Engineer: Which surface does this minibinder cover on Cryptococcus eukaryotic translation initiation factor 5A?

The target sequence is: MRLPIPHHPHLPSSKMAHHPNNDTYPVQFSALKKSNYVVLHNVPCKITDISTKHGEAEVHIVSVDIFTGKKYEDTVPSTQVMQVPNVTHEEYLLASIDDDDVLVLEHGAEGVPKYIKLPPGKLGEQITSNFHMDKTIVVVVLGAMGGEQVVSQKVT

The starting binder is: QVERVHLSPRNKRRLRSAMDRLREAARRGASEAELERVKEEAVREIEREIRADGDGYSEAEIYQIVAYMARRLKQLIRVLLILRALQ

Computed backbone of the complex, before any changes:
Amino acid sequence: MRLPIPHHPHLPSSKMAHHPNNDTYPVQFSALKKSNYVVLHNVPCKITDISTKHGEAEVHIVSVDIFTGKKYEDTVPSTQVMQVPNVTHEEYLLASIDDDDVLVLEHGAEGVPKYIKLPPGKLGEQITSNFHMDKTIVVVVLGAMGGEQVVSQKVT
Amino acid sequence: QVERVHLSPRNKRRLRSAMDRLREAARRGASEAELERVKEEAVREIEREIRADGDGYSEAEIYQIVAYMARRLKQLIRVLLILRALQ
Repeated sequence: MRLPIPHHPHLPSSKMAHHPNNDTYPVQFSALKKSNYVVLHNVPCKITDISTKHGEAEVHIVSVDIFTGKKYEDTVPSTQVMQVPNVTHEEYLLASIDDDDVLVLEHGAEGVPKYIKLPPGKLGEQITSNFHMDKTIVVVVLGAMGGEQVVSQKVT
Repeated sequence: QVERVHLSPRNKRRLRSAMDRLREAARRGASEAELERVKEEAVREIEREIRADGDGYSEAEIYQIVAYMARRLKQLIRVLLILRALQ
């Protein structure tokens, strides 16, 4: 029985190049399609387009970095084994925003807080406004390959 | 619109320590009343420490800092109780 180790942002990442990682897993390209995740150029990406090239011998993959939105493209043999990131979307209750714009997030059971910077732009402005109105806020944290980012909120 | 209060590094550490006290108490199953008592004790301790620091805060500034911390701790209690109810 294989039990994957939960991806945890507080795990030390020293010697990343040598660490057996739970960050990614291999798949045959044939299992991938638009909207799936893939690692391109060591970056967790979401596929936006896949097309065949040269009579189906190669495939062209267009994707975006799931954190930054930067475009990544690659052309690989159609038989290529690809790496897929273990992507998490976890909900946390927002307990506090400190004056350095760091969110203190609570998840439950173990009571260990998670600290993540307030997201930029409209989302961050709305979270801050709702929090200071004493609303109960659930945020969604996107996690992959050691990166984390708040990507949405729900106000209850 | 509630104003944000800037905390010195020392006072940030005090607030974080008080939050940790609440988390630990909640993990042990402390009642809402017990959590409120822990918050009240922490706030009183912090106020005494701020006054003893001699950092030149006015009475109005001390009040604002202490009230801000009390509000943050009250919000944490609410969050901890919500998490308990979801189990």

Analyst: It covers strands carrying the target's L93, A95, E106 and Y115, an acidic stretch from D98 to D101, and a helix bearing F131. The binder meets these with its opening loop and helices 1 and 3. All structures and changes in binding here are computed, not measured.

Engineer: Call the best design so far the reference. The first candidate is R23M, in helix 1, where the arginine forms a salt bridge with target E106 and rests against P113. Is my colleague right to expect poorer binding?

Analyst: Yes, predicted binding is weaker. The candidate cannot be placed reliably, so its contacts are unknown. Methionine is long but uncharged, so losing the pairing with E106 is the likely cost.

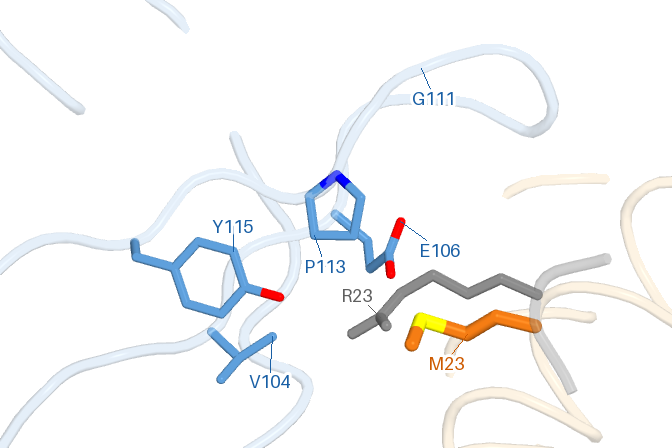
R23M, with the old side chain in gray, the new one in orange, and target residues including E106, P113 and Y115 in blue. Dashes in these pictures mark polar contacts in a single prediction; the text goes by what most predictions agree on, which may be fewer bonds.

Engineer: Binder R4, in the opening loop, pairs with target D101, while L76 and I82 in helix 3 touch target E106 and L93 respectively. Does R4Y+L76I+I82Y weaken or strengthen binding?

Analyst: It weakens predicted binding, and no dependable pose emerges. Removing a positive charge beside the acidic stretch may hurt, but the mutations cannot be judged separately.

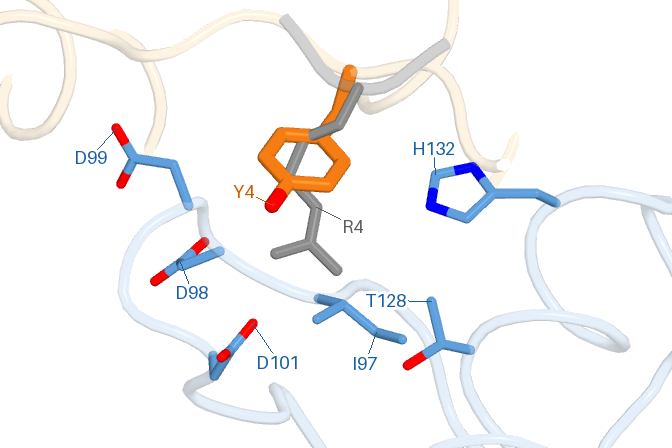
R4Y near target I97, D98, D99 and D101.

Engineer: In helix 1, R16 lies against target Y115. Does R16Y retain, exceed or fall short of the reference's binding?

Analyst: It is predicted to exceed it by far, and becomes the reference. Y16 keeps the Y115 contact and hydrogen-bonds to target D98. Binder K12 gains a salt bridge to D98 and R23 a hydrogen bond to Y115, though L83 leaves target G108. Tyrosine probably fits because its ring packs against an aromatic neighbor while its hydroxyl reaches an acid.

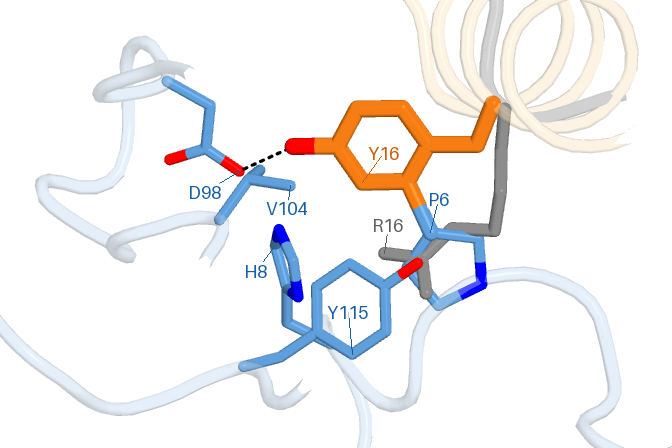
R16Y near target D98, V104 and Y115, with the earlier binder superposed on the candidate's pose.

Engineer: L83, in helix 3, sits against target L93 and E106. My colleague thinks L83K binds more poorly. Do you agree?

Analyst: Yes, predicted binding is far weaker. K83 forms a salt bridge with E106 and a hydrogen bond to the target's G108 backbone, but loses L93, and binder R23 loses its bond to Y115. The new polar contacts apparently cannot replace hydrophobic packing.

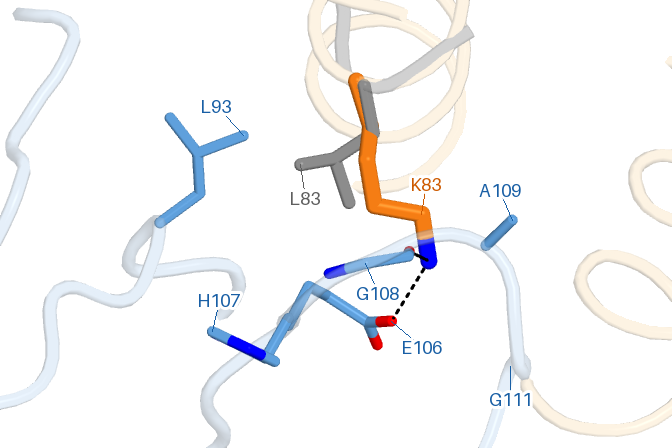
L83K among target L93, E106 and G108.

Engineer: R72, also in helix 3, leans on target F131. Does R72I weaken or strengthen binding?

Analyst: It weakens modelled binding. I72 touches target S96 instead of F131, while binder R4 gains contact with target I97 and L83 with G108. Losing F131 may outweigh those gains in this setting.

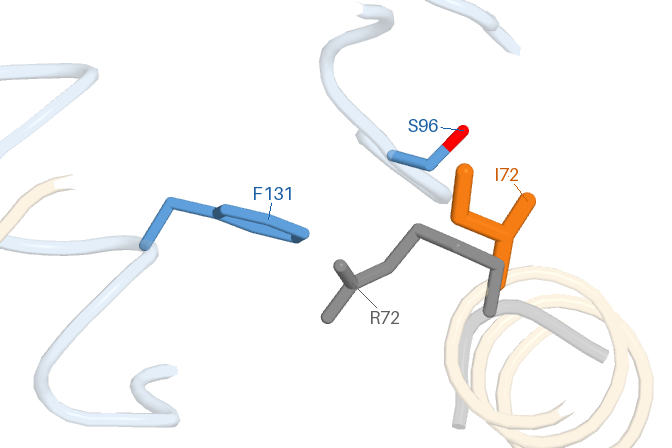
R72I beside target S96 and F131.

Engineer: The binder's terminal Q87 only grazes target G108 and A109. Does Q87W match, exceed or fall short of the reference?

Analyst: Its predicted binding falls short. W87 settles against G108, but binder R23 loses its bond to Y115 and Q75 its contact with F131. The bulky ring may shift the binder slightly.

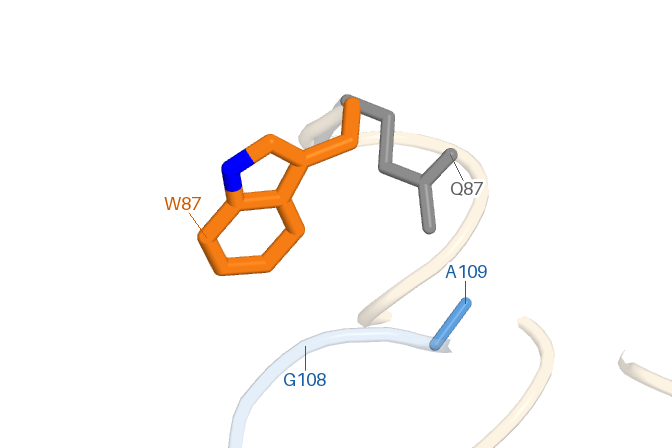
Q87W beside target G108 and A109.

Engineer: S17, in helix 1, has no lasting contact with the target. Is S17E a poorer binder, as my colleague suspects?

Analyst: No, predicted binding is comparable, and the reference stays. E17 makes no stable contact either, which probably explains the tolerance. Binder Y16 picks up target V104 and L83 picks up G108, without evident benefit.

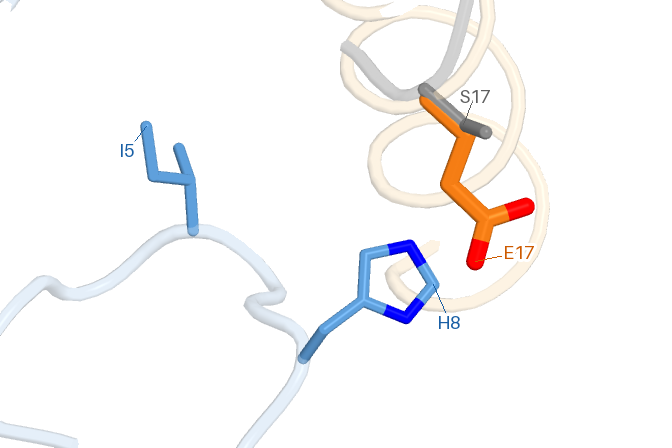
S17E with target I5 and H8.

Engineer: Binder R23 touches target E106, P113 and Y115, R72 touches F131, and V79 in helix 3 nestles against L93, A95 and E106. Does R23Q+R72Q+V79Y strengthen or weaken binding?

Analyst: It greatly weakens predicted binding, leaving no trustworthy pose. Tyrosine may be too large for the valine's site, and glutamine cannot form the E106 salt bridge, but no single mutation can be blamed.

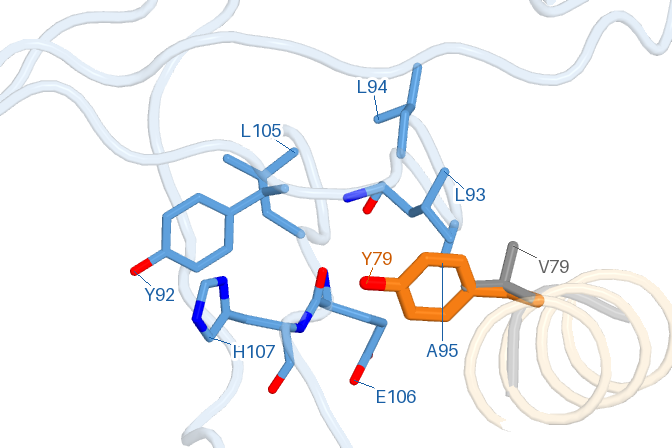
V79Y near target L93, A95 and E106, with the candidate superposed on the reference's pose.

Engineer: Return to binder L83, against target L93 and E106. Does L83S retain, exceed or fall short of the reference's binding?

Analyst: It is predicted to fall far short. S83 touches target G108 and bonds to its backbone, but gives up L93 and E106, and binder R23 loses its Y115 bond. Serine and lysine both lose L93, suggesting that this position needs a hydrophobic side chain.

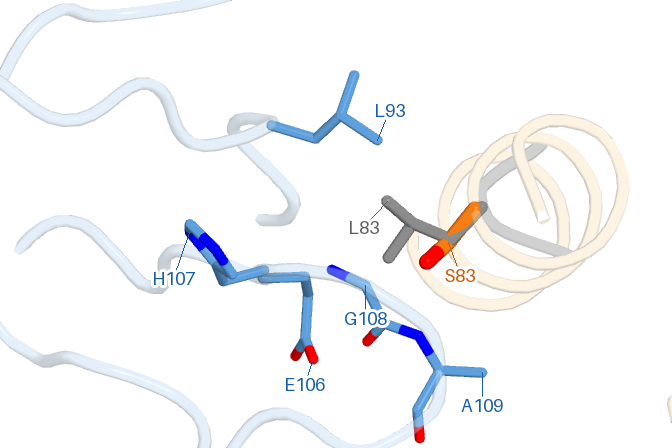
L83S among target L93, E106 and G108.

Engineer: R78, in helix 3, hydrogen-bonds to target T136. My colleague expects R78G to bind less well. What is your view?

Analyst: Computed binding is comparable, so the reference keeps R78. Glycine makes no lasting contact, but binder R72 gains target S96 and D98, and L83 gains G108. Either the T136 bond matters little or these contacts compensate.

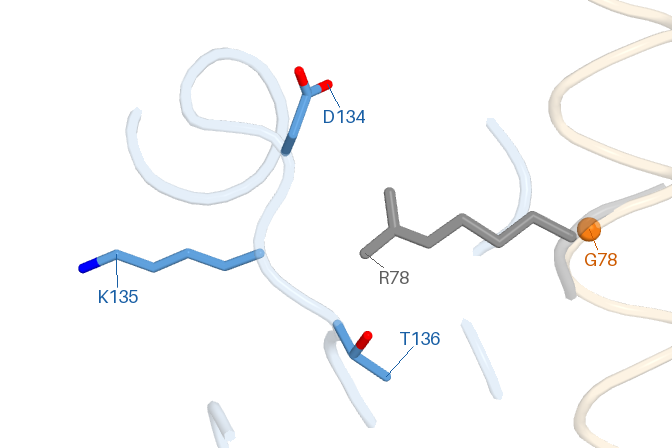
R78G near target D134, K135 and T136.

Engineer: Along helix 3, R78 bonds to target T136, V79 meets L93, A95 and E106, and I82 meets L93. Which way does R78F+V79N+I82L move binding?

Analyst: Predicted binding drops sharply, and the candidate's placement is uncertain. Since position 78 tolerates glycine, I suspect the polar asparagine facing L93 and A95, although F78 or L82 could also fit badly.

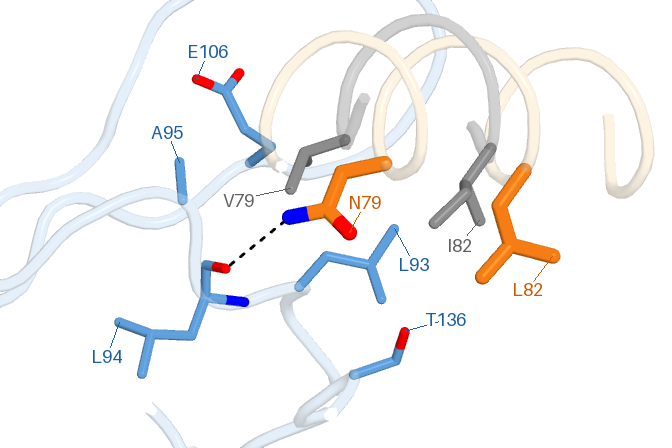
V79N+I82L near target L93, A95, E106 and T136.

Engineer: Binder H6, in the opening loop, hydrogen-bonds to target D99, V79 sits on L93, A95 and E106, and Q87 brushes G108 and A109. Does H6R+V79W+Q87V match, surpass or trail the reference?

Analyst: It trails far behind in predicted binding, with no reliable pose. Tryptophan plausibly crowds the valine's site. Every candidate replacing V79 fares much worse, though none changes it alone.

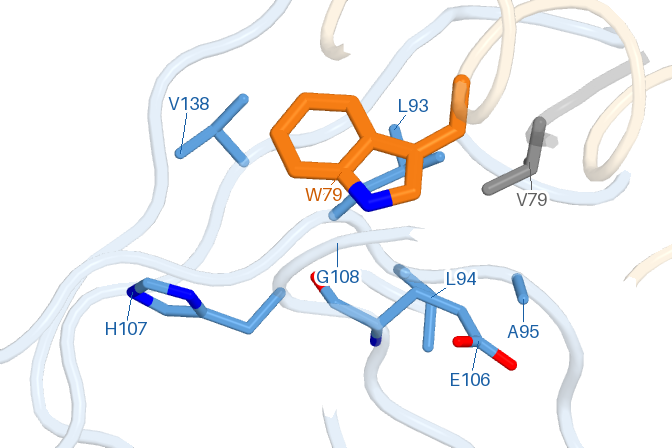
V79W among target L93, A95 and E106.

Engineer: R71, in helix 3, holds no stable target contact in the reference. Is my colleague right that R71A binds more poorly?

Analyst: No, predicted binding is about equal, and the reference stands. A71 has no stable contact either, and binder Q75 slips off target F131. The long side chain seems dispensable here.

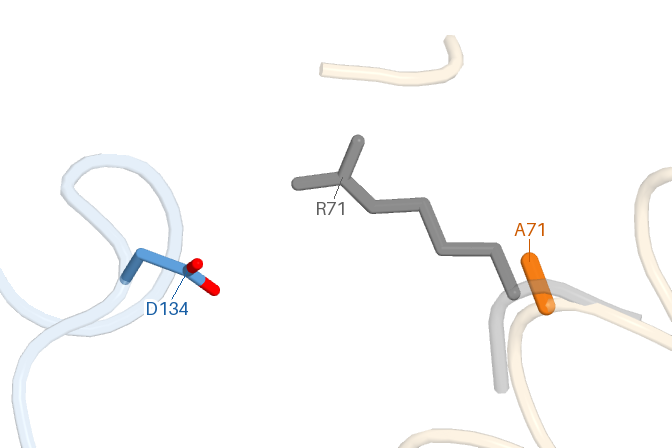
R71A with target D134.

Engineer: R48, in helix 2, has no regular partner on the target, while R72 and Q75 in helix 3 both touch target F131. Does R48E+R72I+Q75N weaken or strengthen binding?

Analyst: It strengthens predicted binding and becomes the reference. I72 touches both S96 and F131, and N75 hydrogen-bonds to the target backbone at L94 and A95. Binder R4 gains target I97, H132 and the D98 backbone. Meanwhile, binder L7 loses its bond to D99, R23 its bond to Y115, and V79 its contact with A95.

R72I alone is unfavorable, so its companions matter. The shorter amide of N75 may suit the strand's backbone, but its effect is not separated from that of R48E.

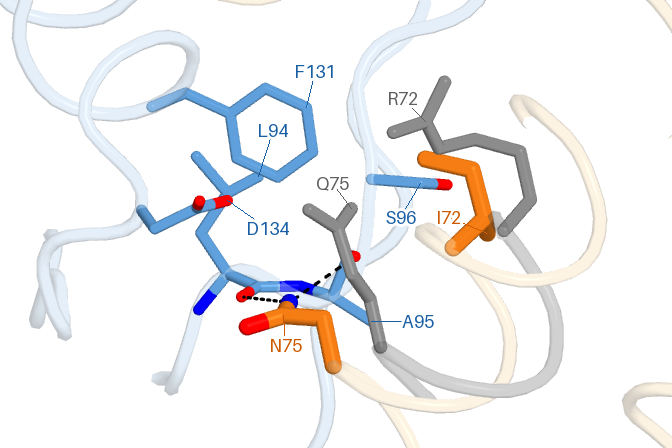
R72I+Q75N near target L94, A95, S96 and F131.

Engineer: In helix 1, M19 skims target A95, S96 and V104, D20 has no lasting contact, and R27 just reaches A109. Does M19Q+D20R+R27L retain, exceed or fall short of the new reference's binding?

Analyst: It falls short in the prediction. Q19 only grazes S96, and neither R20 nor L27 engages the target. Binder R4 loses I97 and the D98 backbone, and K12 loses its D98 salt bridge. The mutated residues' own contacts do not explain these losses.

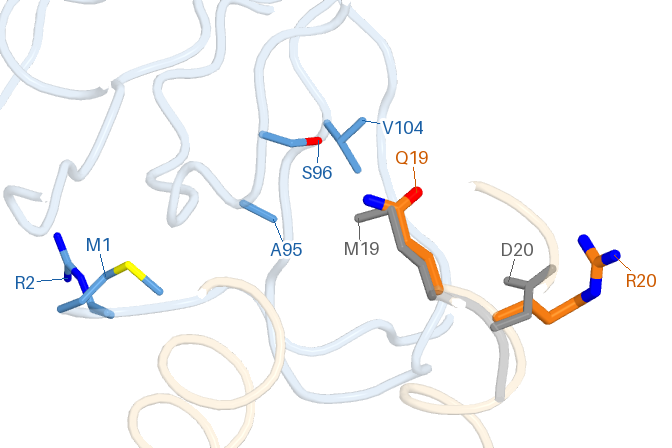
M19Q+D20R with target M1, R2, A95, S96 and V104.

Engineer: In the binder's loops, Q1 brushes target H132 and M133, V2 brushes H132, and S31 has no stable contact. My colleague expects Q1S+V2P+S31T to bind worse. Is that so?

Analyst: No, modelled binding is comparable, and the mutations are not kept. None of the new residues holds onto the target, and binder R4 loses H132. These peripheral contacts probably contribute little.

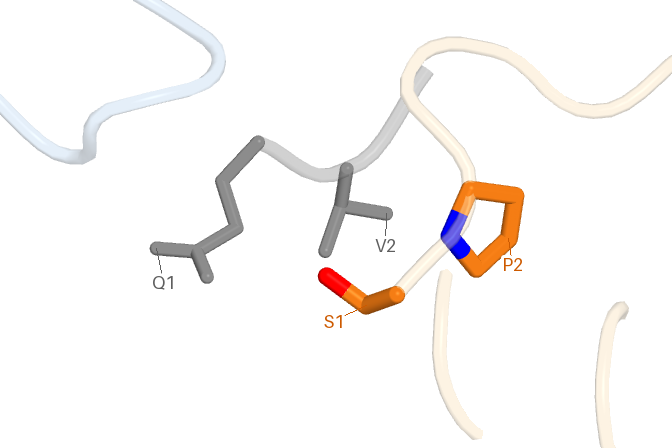
Q1S+V2P, with the reference superposed on the candidate's pose and no target residue close enough to draw.

Engineer: Which design is best overall?

Analyst: The one carrying R16Y+R48E+R72I+Q75N, which has a confidently modelled interface and is predicted to bind far better than the start.

Its sequence is: QVERVHLSPRNKRRLYSAMDRLREAARRGASEAELERVKEEAVREIEEEIRADGDGYSEAEIYQIVAYMARILKNLIRVLLILRALQ

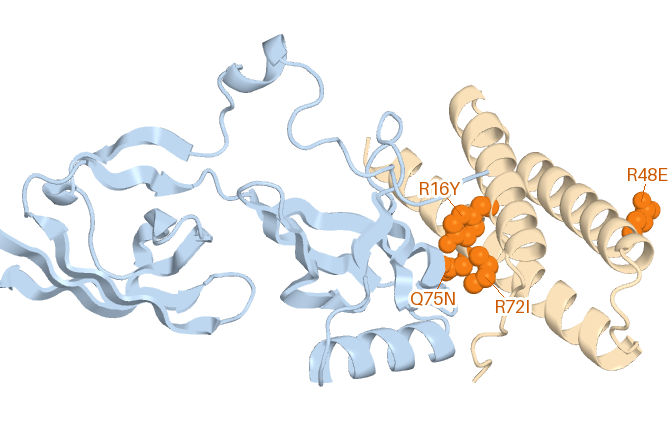
The final complex, with the target in pale blue, the binder in pale orange, and the side chains of R16Y+R48E+R72I+Q75N as orange spheres.

Engineer: What does this target want from a binder?

Analyst: The predictions favor positive charges and hydrogen-bond donors facing the target's acidic stretch, supplied by binder R4, H6 and K12. The clearest single gain is tyrosine at 16, spanning target D98 and Y115. Arginine at 23 is favored for pairing with target E106.

Along helix 3, they favor aliphatic side chains around target L93: a compact V79, with I82 and especially L83. Binder L76 lies against E106, and Y68 bonds to the target's I97 backbone. I72 against F131 and N75 against the strand backbone are favored as a set with E48. Binder R71 and R78 both reach target D134 in the final model, though each could be trimmed in the earlier reference at no clear predicted cost.

The predictions argue against polar or charged residues at 83, removing the charge at 23, tryptophan at 87, and R72I on its own. Bulky or polar replacements at 79 also look unfavorable, though that evidence comes only from combined mutations.